# Fitting a nanobody to the helical face of a Patescibacteria four-helix bundle

This site asks a binder to cover nonpolar surface and accommodate charge at the same time. Its helices display alanines, a proline, a valine and tyrosines, interspersed with glutamates and lysines that are costly to bury without a partner. The target is a four-helix bundle protein from the Patescibacteria group, possibly one domain of a longer chain, and the binder is a 114-residue nanobody.

Target sequence: MIYDVTDPDVYNRAVKALKLVYNLEKQIPNSHFKLRVQLTSAAEGIPAHLAEGFAKRRFVKEWKRFLEIAMGSSDEVITHARVIEILAAHAQYIDKALCQKVIDEYKIISKQINKLRNNWIDYNKK

Starting nanobody: QVQLVESGGGLVQVGGSLRLSCVVSGSVLILIRMGWYRQAPGKRREMVADIMLLGNAEYAGSVKGRFTISRDNAKKTSYLQMNNVKPEDTGVYYCRLKYLRPYWGQGTQVTVSS

Predicted starting complex, target first:
Amino acid sequence: MIYDVTDPDVYNRAVKALKLVYNLEKQIPNSHFKLRVQLTSAAEGIPAHLAEGFAKRRFVKEWKRFLEIAMGSSDEVITHARVIEILAAHAQYIDKALCQKVIDEYKIISKQINKLRNNWIDYNKK
Amino acid sequence: QVQLVESGGGLVQVGGSLRLSCVVSGSVLILIRMGWYRQAPGKRREMVADIMLLGNAEYAGSVKGRFTISRDNAKKTSYLQMNNVKPEDTGVYYCRLKYLRPYWGQGTQVTVSS
């Protein structure tokens, strides 16, 4: 079997989900600069850690370590999006529905990463 | 390892144009956020432009409307098109890649002369 650096379905989902995050980022004013950076850094870290871990997947402990980091980053996106949702209650320029879309999408991503971590089969072992 | 190599720097006259390139080599599987920073003599390194995976770009106010950042993912390259350059654009320009951690190039000198 040829190992491809193309990652599982969750990698592709995490890359596609960046569109939602960048759309939300555009609505966060400079007065909340730290929150904006924290949101985007967490989201951008997910596909990077998934890609790096998948490339090292022959080492099961390393692969699972990267999966844990990626899942933690996904949970951080959810946390930041909930804070932004609270801000949206006081700021008409932040789309509350977009906050909810980000939260819902990253809940799925976190579940998929956890499932991948728990169910991983090392193709080089019997 | 990850290496970033800038090119395209040099001497350019006020009001002229220059295009900088940054080629990423090594074990980088996805180029999420690439950027350009600059440092003038005696000053702090400052952000010039960032470009995200999906093509969204951000610019420092001092270069907005004059500089354009772009990327070619197939070539693992980012570009900074510098138009209508001013004396204050003089400095060393550094490429930056954020992949698990920040990586920096060695820099390329840009000198704007009258």

All structures and binding outcomes here are predicted by computation, and none is measured. Numbering is sequential along each chain and follows no antibody scheme. Mutations are always in the binder, and each mutant is compared with the parent, the best design up to that point.

## Leu29Arg/Ile32Asn/Tyr99Arg

In CDR1, Leu29 rests on target Ala51 and Ile32 on target Glu44 and Pro47. In CDR3, Tyr99 covers target Ala48 and hydrogen-bonds to Glu52. Together, these mutations are expected to lower affinity sharply.

No reliable complex emerges. Placing polar groups over alanine and proline is probably costly, though the individual effects cannot be separated.

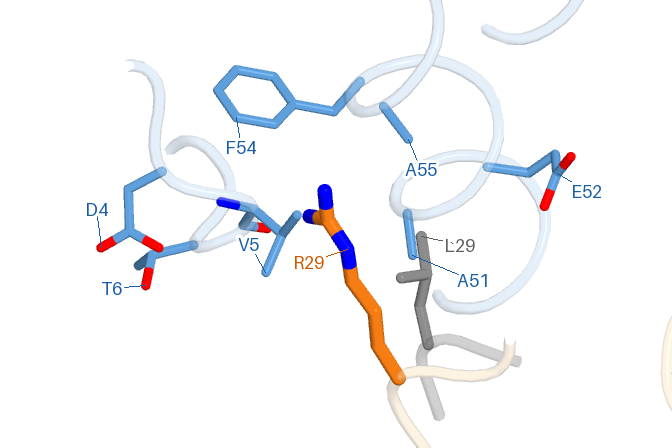
Leu29Arg, overlaid on the parent's pose near target Ala51, Glu52 and Ala55, with the old side chain gray, the new one orange and target residues blue. Here and below, any dashes link polar atoms that lie close in one sampled model; the text counts only contacts that most of the models share.

## Arg33Lys/Leu54Ile/Tyr99Leu

Arg33 in CDR1 forms a salt bridge with target Glu44, Leu54 in CDR2 lies against target Lys19, and Tyr99 meets target Ala48 and Glu52. This combination pushes predicted binding far downward.

The mutant's placement is uncertain. Charge and hydrophobicity are broadly conserved, so shape or hydrogen bonding may matter at one or more of these positions.

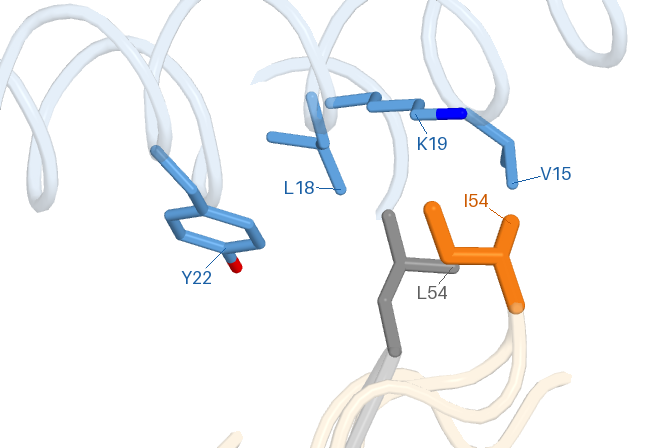
Leu54Ile beside target Val15, Leu18, Lys19 and Tyr22.

## Leu53Ser/Tyr99Asn/Leu100Met

Leu53 in CDR2 grazes target Val15. Tyr99 and its neighbor Leu100 share target Ala48 and Glu52, and Leu100 also reaches His49. This mutant is probably much looser than the parent.

It finds no dependable binding position. Losing the ring and the branched leucines may leave nonpolar surface poorly covered, but no single mutation can be blamed.

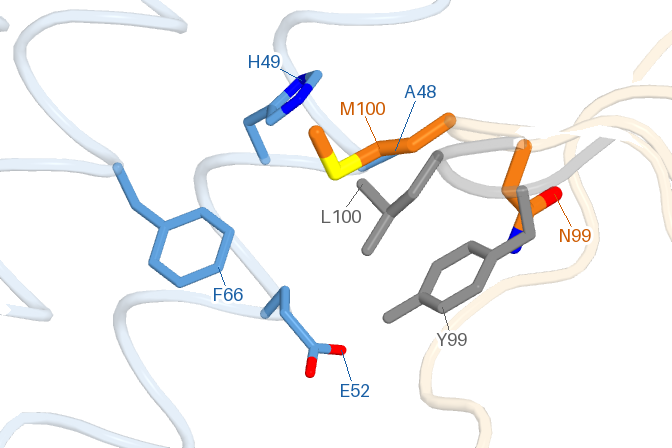
Leu100Met and Tyr99Asn, overlaid on the parent's pose near target Ala48, His49 and Glu52.

## Ile30Val/Asn56Asp/Ala57Thr

Ile30 in CDR1 leans on target Tyr11. In CDR2, Asn56 brushes target Tyr22 and Ala57 has no consistent contact. The mutant behaves as an improved binder in the prediction and becomes the parent.

Asp56 forms a salt bridge with target Lys19 and settles against Tyr22. Val30 lightly touches target Tyr11, Pro47, Ala48 and Ala51, while Thr57 stays clear. In this new parent, binder Arg33 also reaches target Glu25, and binder Leu54 reaches Val15. Better charge pairing or a small change in seating could contribute, but the credit belongs to the set.

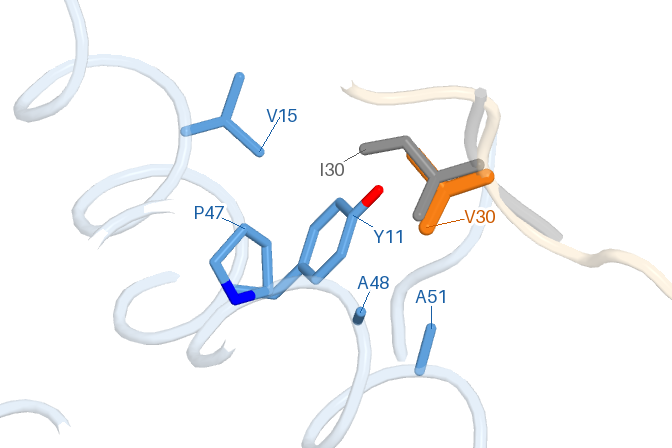
Ile30Val among target Tyr11, Pro47, Ala48 and Ala51.

## Arg33Ile

Arg33 now bridges target Glu25 and Glu44 and lies along the latter. In the model, isoleucine here seems strongly unfavorable to binding.

No trustworthy pose remains. A short hydrocarbon cannot compensate the carboxylates, which are probably left without a partner.

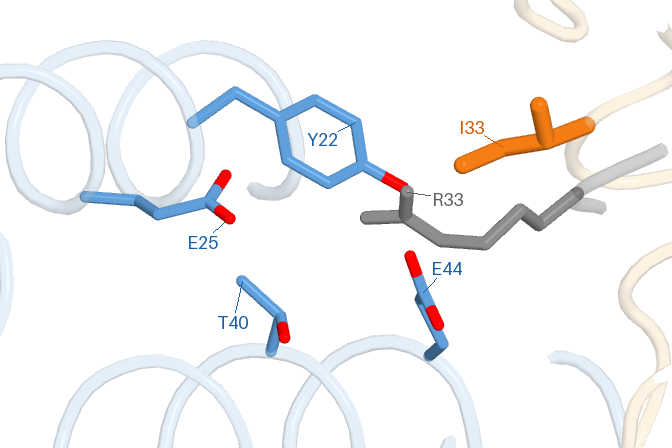
Arg33Ile near target Tyr22, Glu25 and Glu44.

## Leu100Asn

Leu100 sits against target Ala48, His49 and Glu52. Asparagine in its place is expected to lower affinity.

Asn100 only skims the same residues. Elsewhere, binder Glu58 trades its proximity to target Glu25 for a salt bridge with Lys26, and binder Lys98 gains contact with target Glu44. These gains apparently fail to repay the lost nonpolar packing.

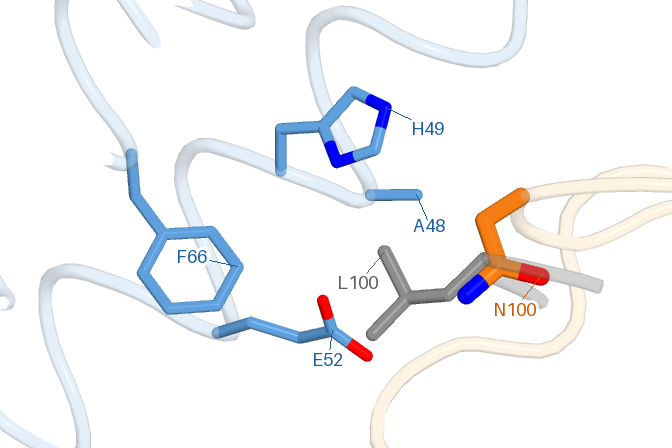
Leu100Asn beside target Ala48, His49 and Glu52.

## Asp56Gln

Asp56 pairs with target Lys19 and rests on Tyr22. Glutamine moves predicted binding essentially nowhere, and the parent is retained.

Gln56 keeps the Tyr22 contact without the salt bridge. That ion pair therefore looks dispensable in this parent, and is a doubtful explanation for the earlier gain.

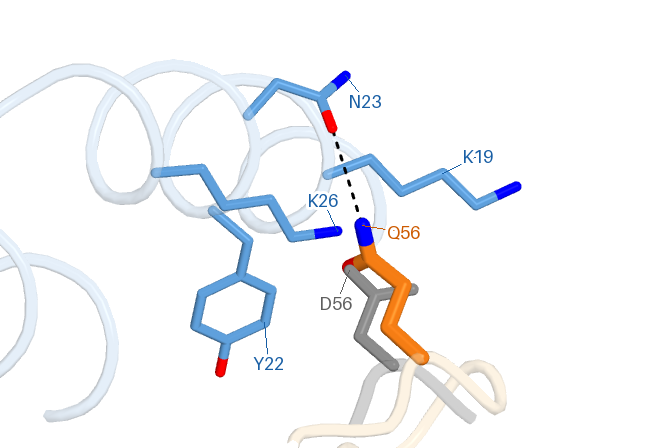
Asp56Gln near target Lys19 and Tyr22.

## Arg33Lys

Here Arg33, the partner of target Glu25 and Glu44, changes to lysine on its own. The mutant is probably far looser than the parent.

Lys33 keeps the Glu44 salt bridge and touches target Tyr22, but loses Glu25. Binder Lys98 also pairs with Glu44. Positive charge alone appears insufficient: arginine's longer reach and broad guanidinium group probably let it span the glutamates as lysine cannot.

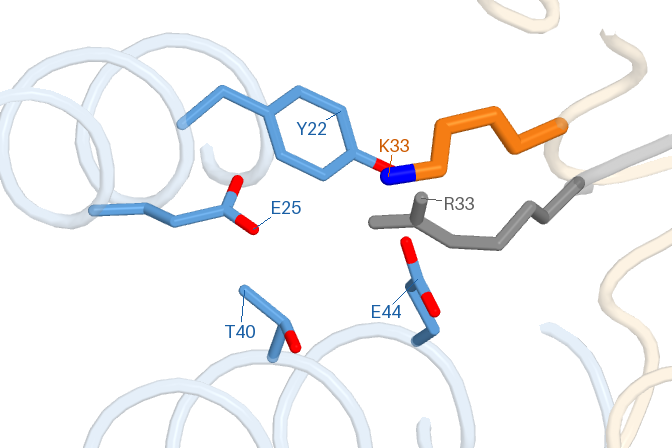
Arg33Lys with target Tyr22, Glu25 and Glu44.

## Arg33Leu

Leucine replaces the same arginine between target Glu25 and Glu44. The mutant is modelled as a severely compromised binder.

Its docking is unresolved. As with isoleucine, nonpolar bulk seems no substitute for the salt bridges.

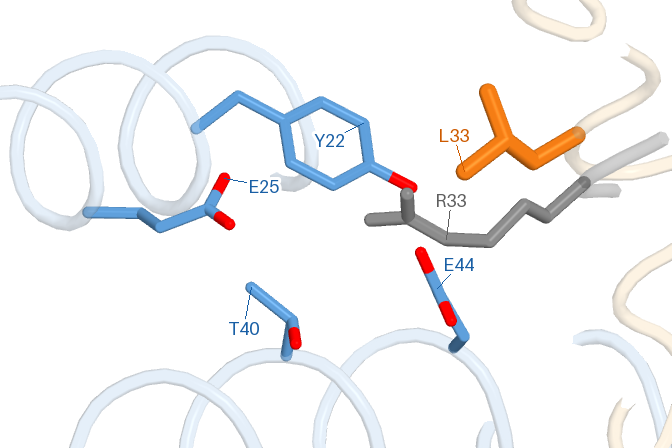
Arg33Leu near target Tyr22, Glu25 and Glu44.

## Leu54Arg

Leu54 lies against target Val15 and Lys19. Arginine here appears, by prediction, highly unfavorable to binding.

The complex is no longer well defined. The likely cost is a positive charge placed beside a lysine and over a valine, where leucine supplied compact nonpolar contact.

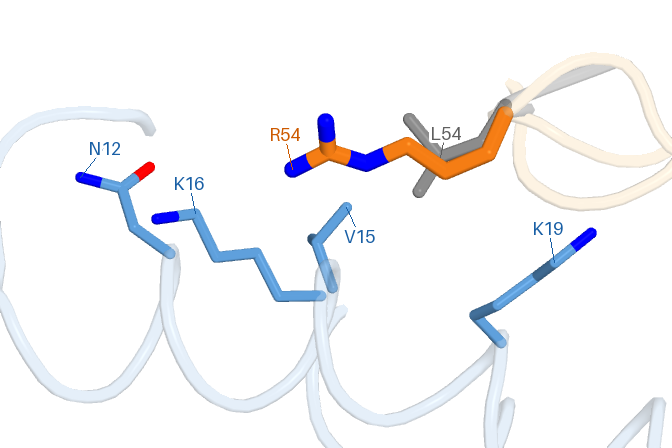
Leu54Arg beside target Val15, Lys16 and Lys19.

## Ile32Ser/Asp56Leu/Tyr99Phe

Ile32 contacts target Glu44 and Pro47, Asp56 contacts target Lys19 and Tyr22, and Tyr99 contacts target Ala48 and Glu52. The combined mutations are expected to lower affinity greatly.

No credible arrangement is found. The mutant gives up bulk at 32, charge at 56 and the hydroxyl at 99, so it cannot show what the tyrosine's hydrogen bond is worth alone.

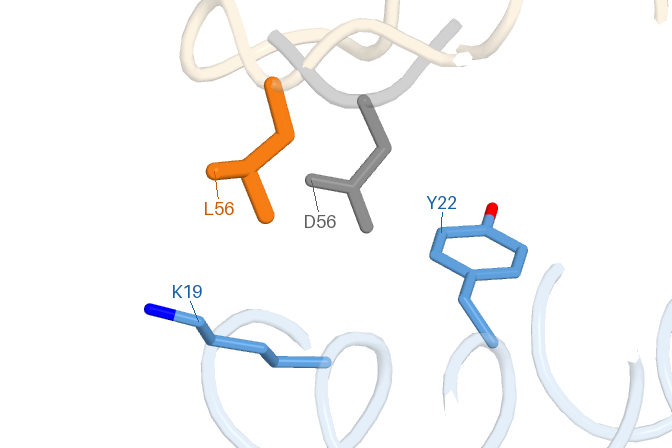
Asp56Leu near target Lys19 and Tyr22.

## Ile32Leu

Ile32, seated on target Glu44 and Pro47, is exchanged for its isomer. This drives predicted binding steeply downward.

Leu32 touches the same residues, while binder Lys98 gains a salt bridge with target Glu44 and binder Tyr99 adds packing against Glu52. The contacts do not explain the loss. Isoleucine's branch next to the backbone may matter for fit or loop shape.

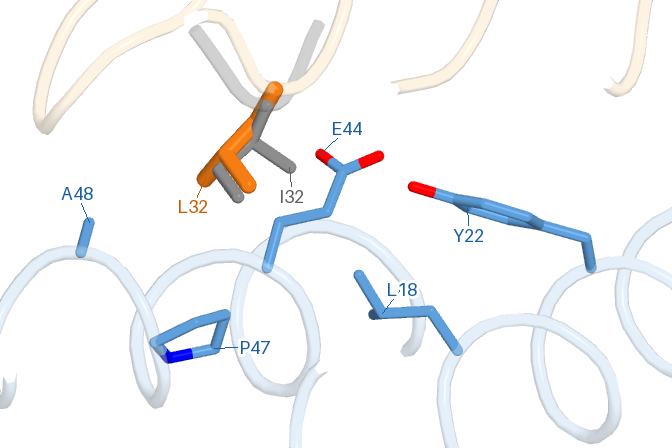
Ile32Leu against target Glu44 and Pro47.

## Ile32Phe

An aromatic ring replaces Ile32 over target Glu44 and Pro47. The mutant is probably much weaker than the parent.

The prediction settles on no convincing pose. Taken with leucine, this suggests that the position needs a particular shape, beyond being hydrophobic.

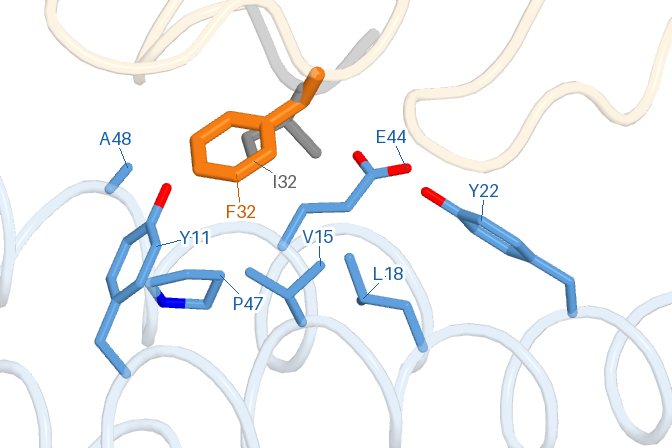
Ile32Phe among target Leu18, Tyr22, Glu44 and Pro47.

## Met52Lys

Met52 in CDR2 lies against target Tyr22. The lysine mutant behaves as an improved binder in the model and becomes the parent.

Lys52 preserves the Tyr22 contact, and binder Ile32 gains target Ala48. Lysine's methylene chain can stand in for methionine, and its charge may suit nearby target Glu25 and Glu44. No salt bridge to it appears, so that reason is tentative.

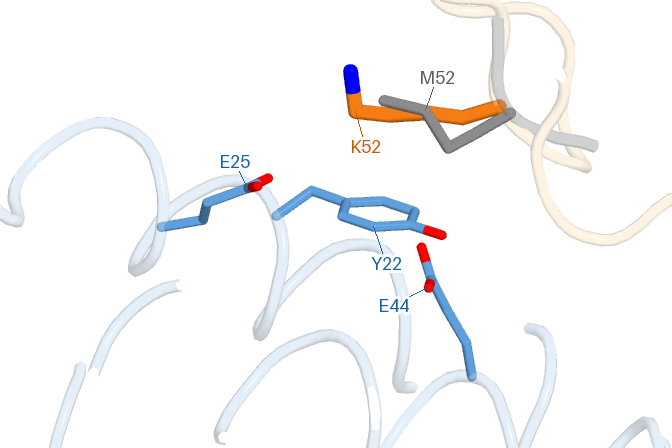
Met52Lys with target Tyr22, Glu25 and Glu44.

## Arg33Asn/Leu54Phe/Leu100Phe

Arg33 bridges target Glu25 and Glu44, Leu54 now rests on target Val15, and Leu100 covers target Ala48, His49 and Glu52. Together these mutations seem very unfavorable to predicted binding.

The binder cannot be placed with confidence. Given the single mutants at 33, losing arginine could suffice, which leaves the phenylalanines unjudged.

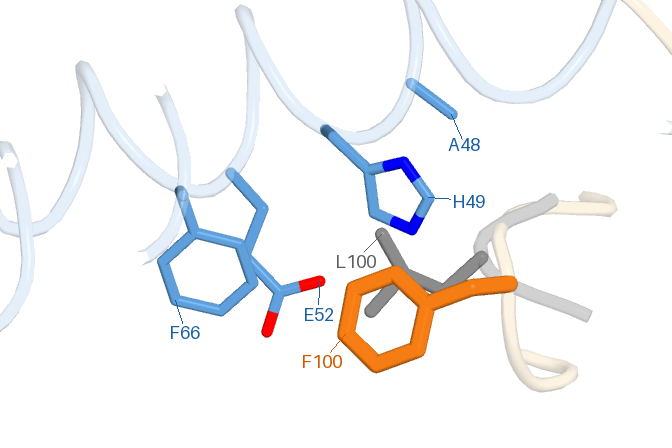
Leu100Phe beside target Ala48, His49 and Glu52.

## Ile32Met

Ile32 now touches target Glu44, Pro47 and Ala48. Methionine here is expected to lower affinity substantially.

No clear binding mode results. Like leucine and phenylalanine, methionine lacks a beta branch, which supports the inference that isoleucine's shape matters.

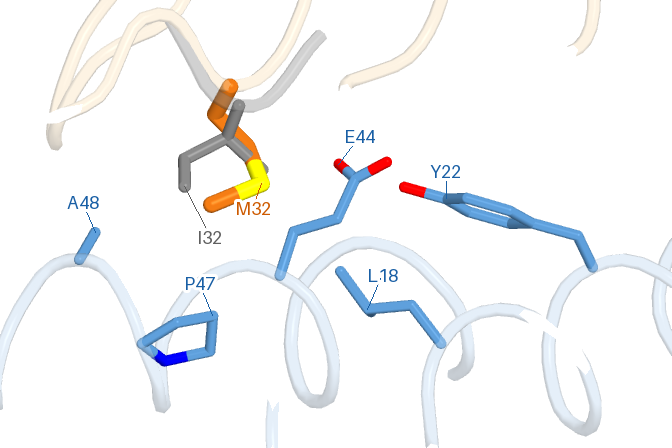
Ile32Met near target Glu44, Pro47 and Ala48.

## Glu58Asp

Glu58 in CDR2 sits close to target Glu25, an acid facing an acid. Shortening it to aspartate pushes predicted binding upward, and this mutant becomes the parent.

Asp58 forms a salt bridge with target Lys26, and the close approach to Glu25 disappears. Removing one methylene probably turns a repulsion into an attraction without changing the charge.

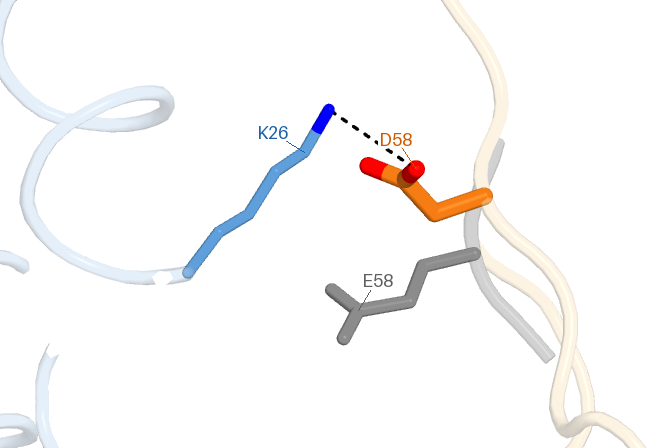
Glu58Asp beside target Lys26.

## Asp56Ser

In this parent, Asp56 makes only glancing contact with target Lys19. The serine mutant is probably far looser.

Ser56 has no persistent contact with the target, but so small a change hardly explains the drop. Glutamine was tolerated in an earlier parent, so side-chain size, loop conformation or the changed background may matter more than charge itself.

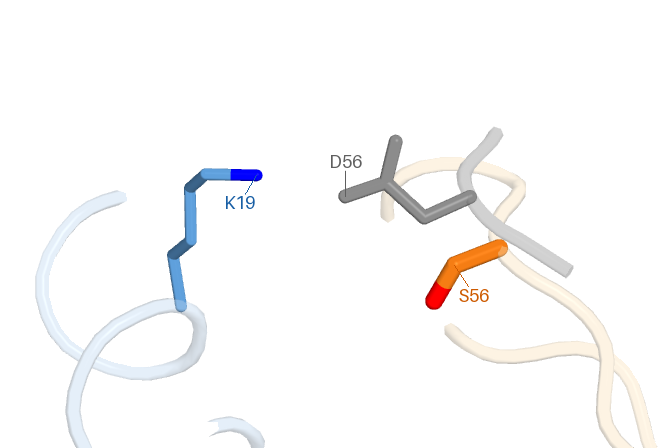
Asp56Ser near target Lys19.

## Tyr99Gln

Tyr99 covers target Ala48 and hydrogen-bonds to Glu52. The glutamine mutant is modelled as a badly compromised binder.

Its position on the target is indeterminate. Glutamine can donate a hydrogen bond, but probably cannot reproduce tyrosine's reach and flat packing surface.

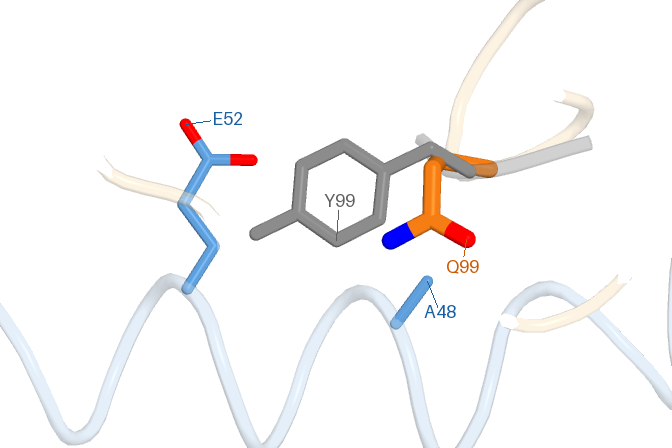
Tyr99Gln near target Ala48 and Glu52.

## Ile30Val/Met52Lys/Asn56Asp/Ala57Thr/Glu58Asp

The best design overall carries these mutations. It is predicted to bind far better than the starting nanobody, and its interface is modelled with confidence.

Final nanobody: QVQLVESGGGLVQVGGSLRLSCVVSGSVLVLIRMGWYRQAPGKRREMVADIKLLGDTDYAGSVKGRFTISRDNAKKTSYLQMNNVKPEDTGVYYCRLKYLRPYWGQGTQVTVSS

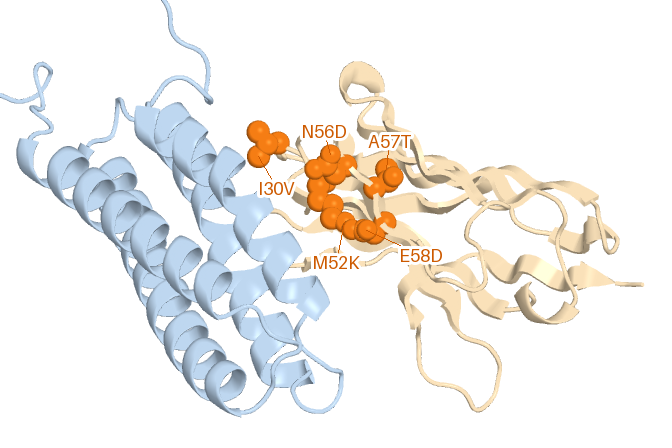
The whole final complex, with the target pale blue, the binder pale orange and side chains that differ from the start as orange spheres.

## What this target wants from a binder

The predictions favor closely fitted nonpolar side chains along the target's proline and alanines. These are binder Ile32 over Glu44, Pro47 and Ala48, and binder Leu100 over Ala48, His49 and Glu52. Binder Tyr99 adds a ring against Ala48 and a hydrogen bond to Glu52. Binder Leu54 suits target Val15 and Lys19. Binder Leu29, Leu53 and Lys98 complete the interface at target Ala51, Val15 and Ser41/Glu44 respectively, though none is tested alone.

Among the charged positions, the predictions favor binder Arg33 spanning target Glu25 and Glu44, binder Lys52 along target Tyr22, and binder Asp58 paired with target Lys26. Aspartate is retained at binder position 56, where glutamine is comparable in an earlier parent.

They argue against replacing binder Arg33 or Ile32, even with lysine or leucine respectively. They also disfavor arginine at 54, serine at 56, glutamine at 99, asparagine at 100, and an acid at 58 that crowds target Glu25. The predicted gains come from modest changes, mostly in CDR2, that leave the central CDR1 and CDR3 side chains in place.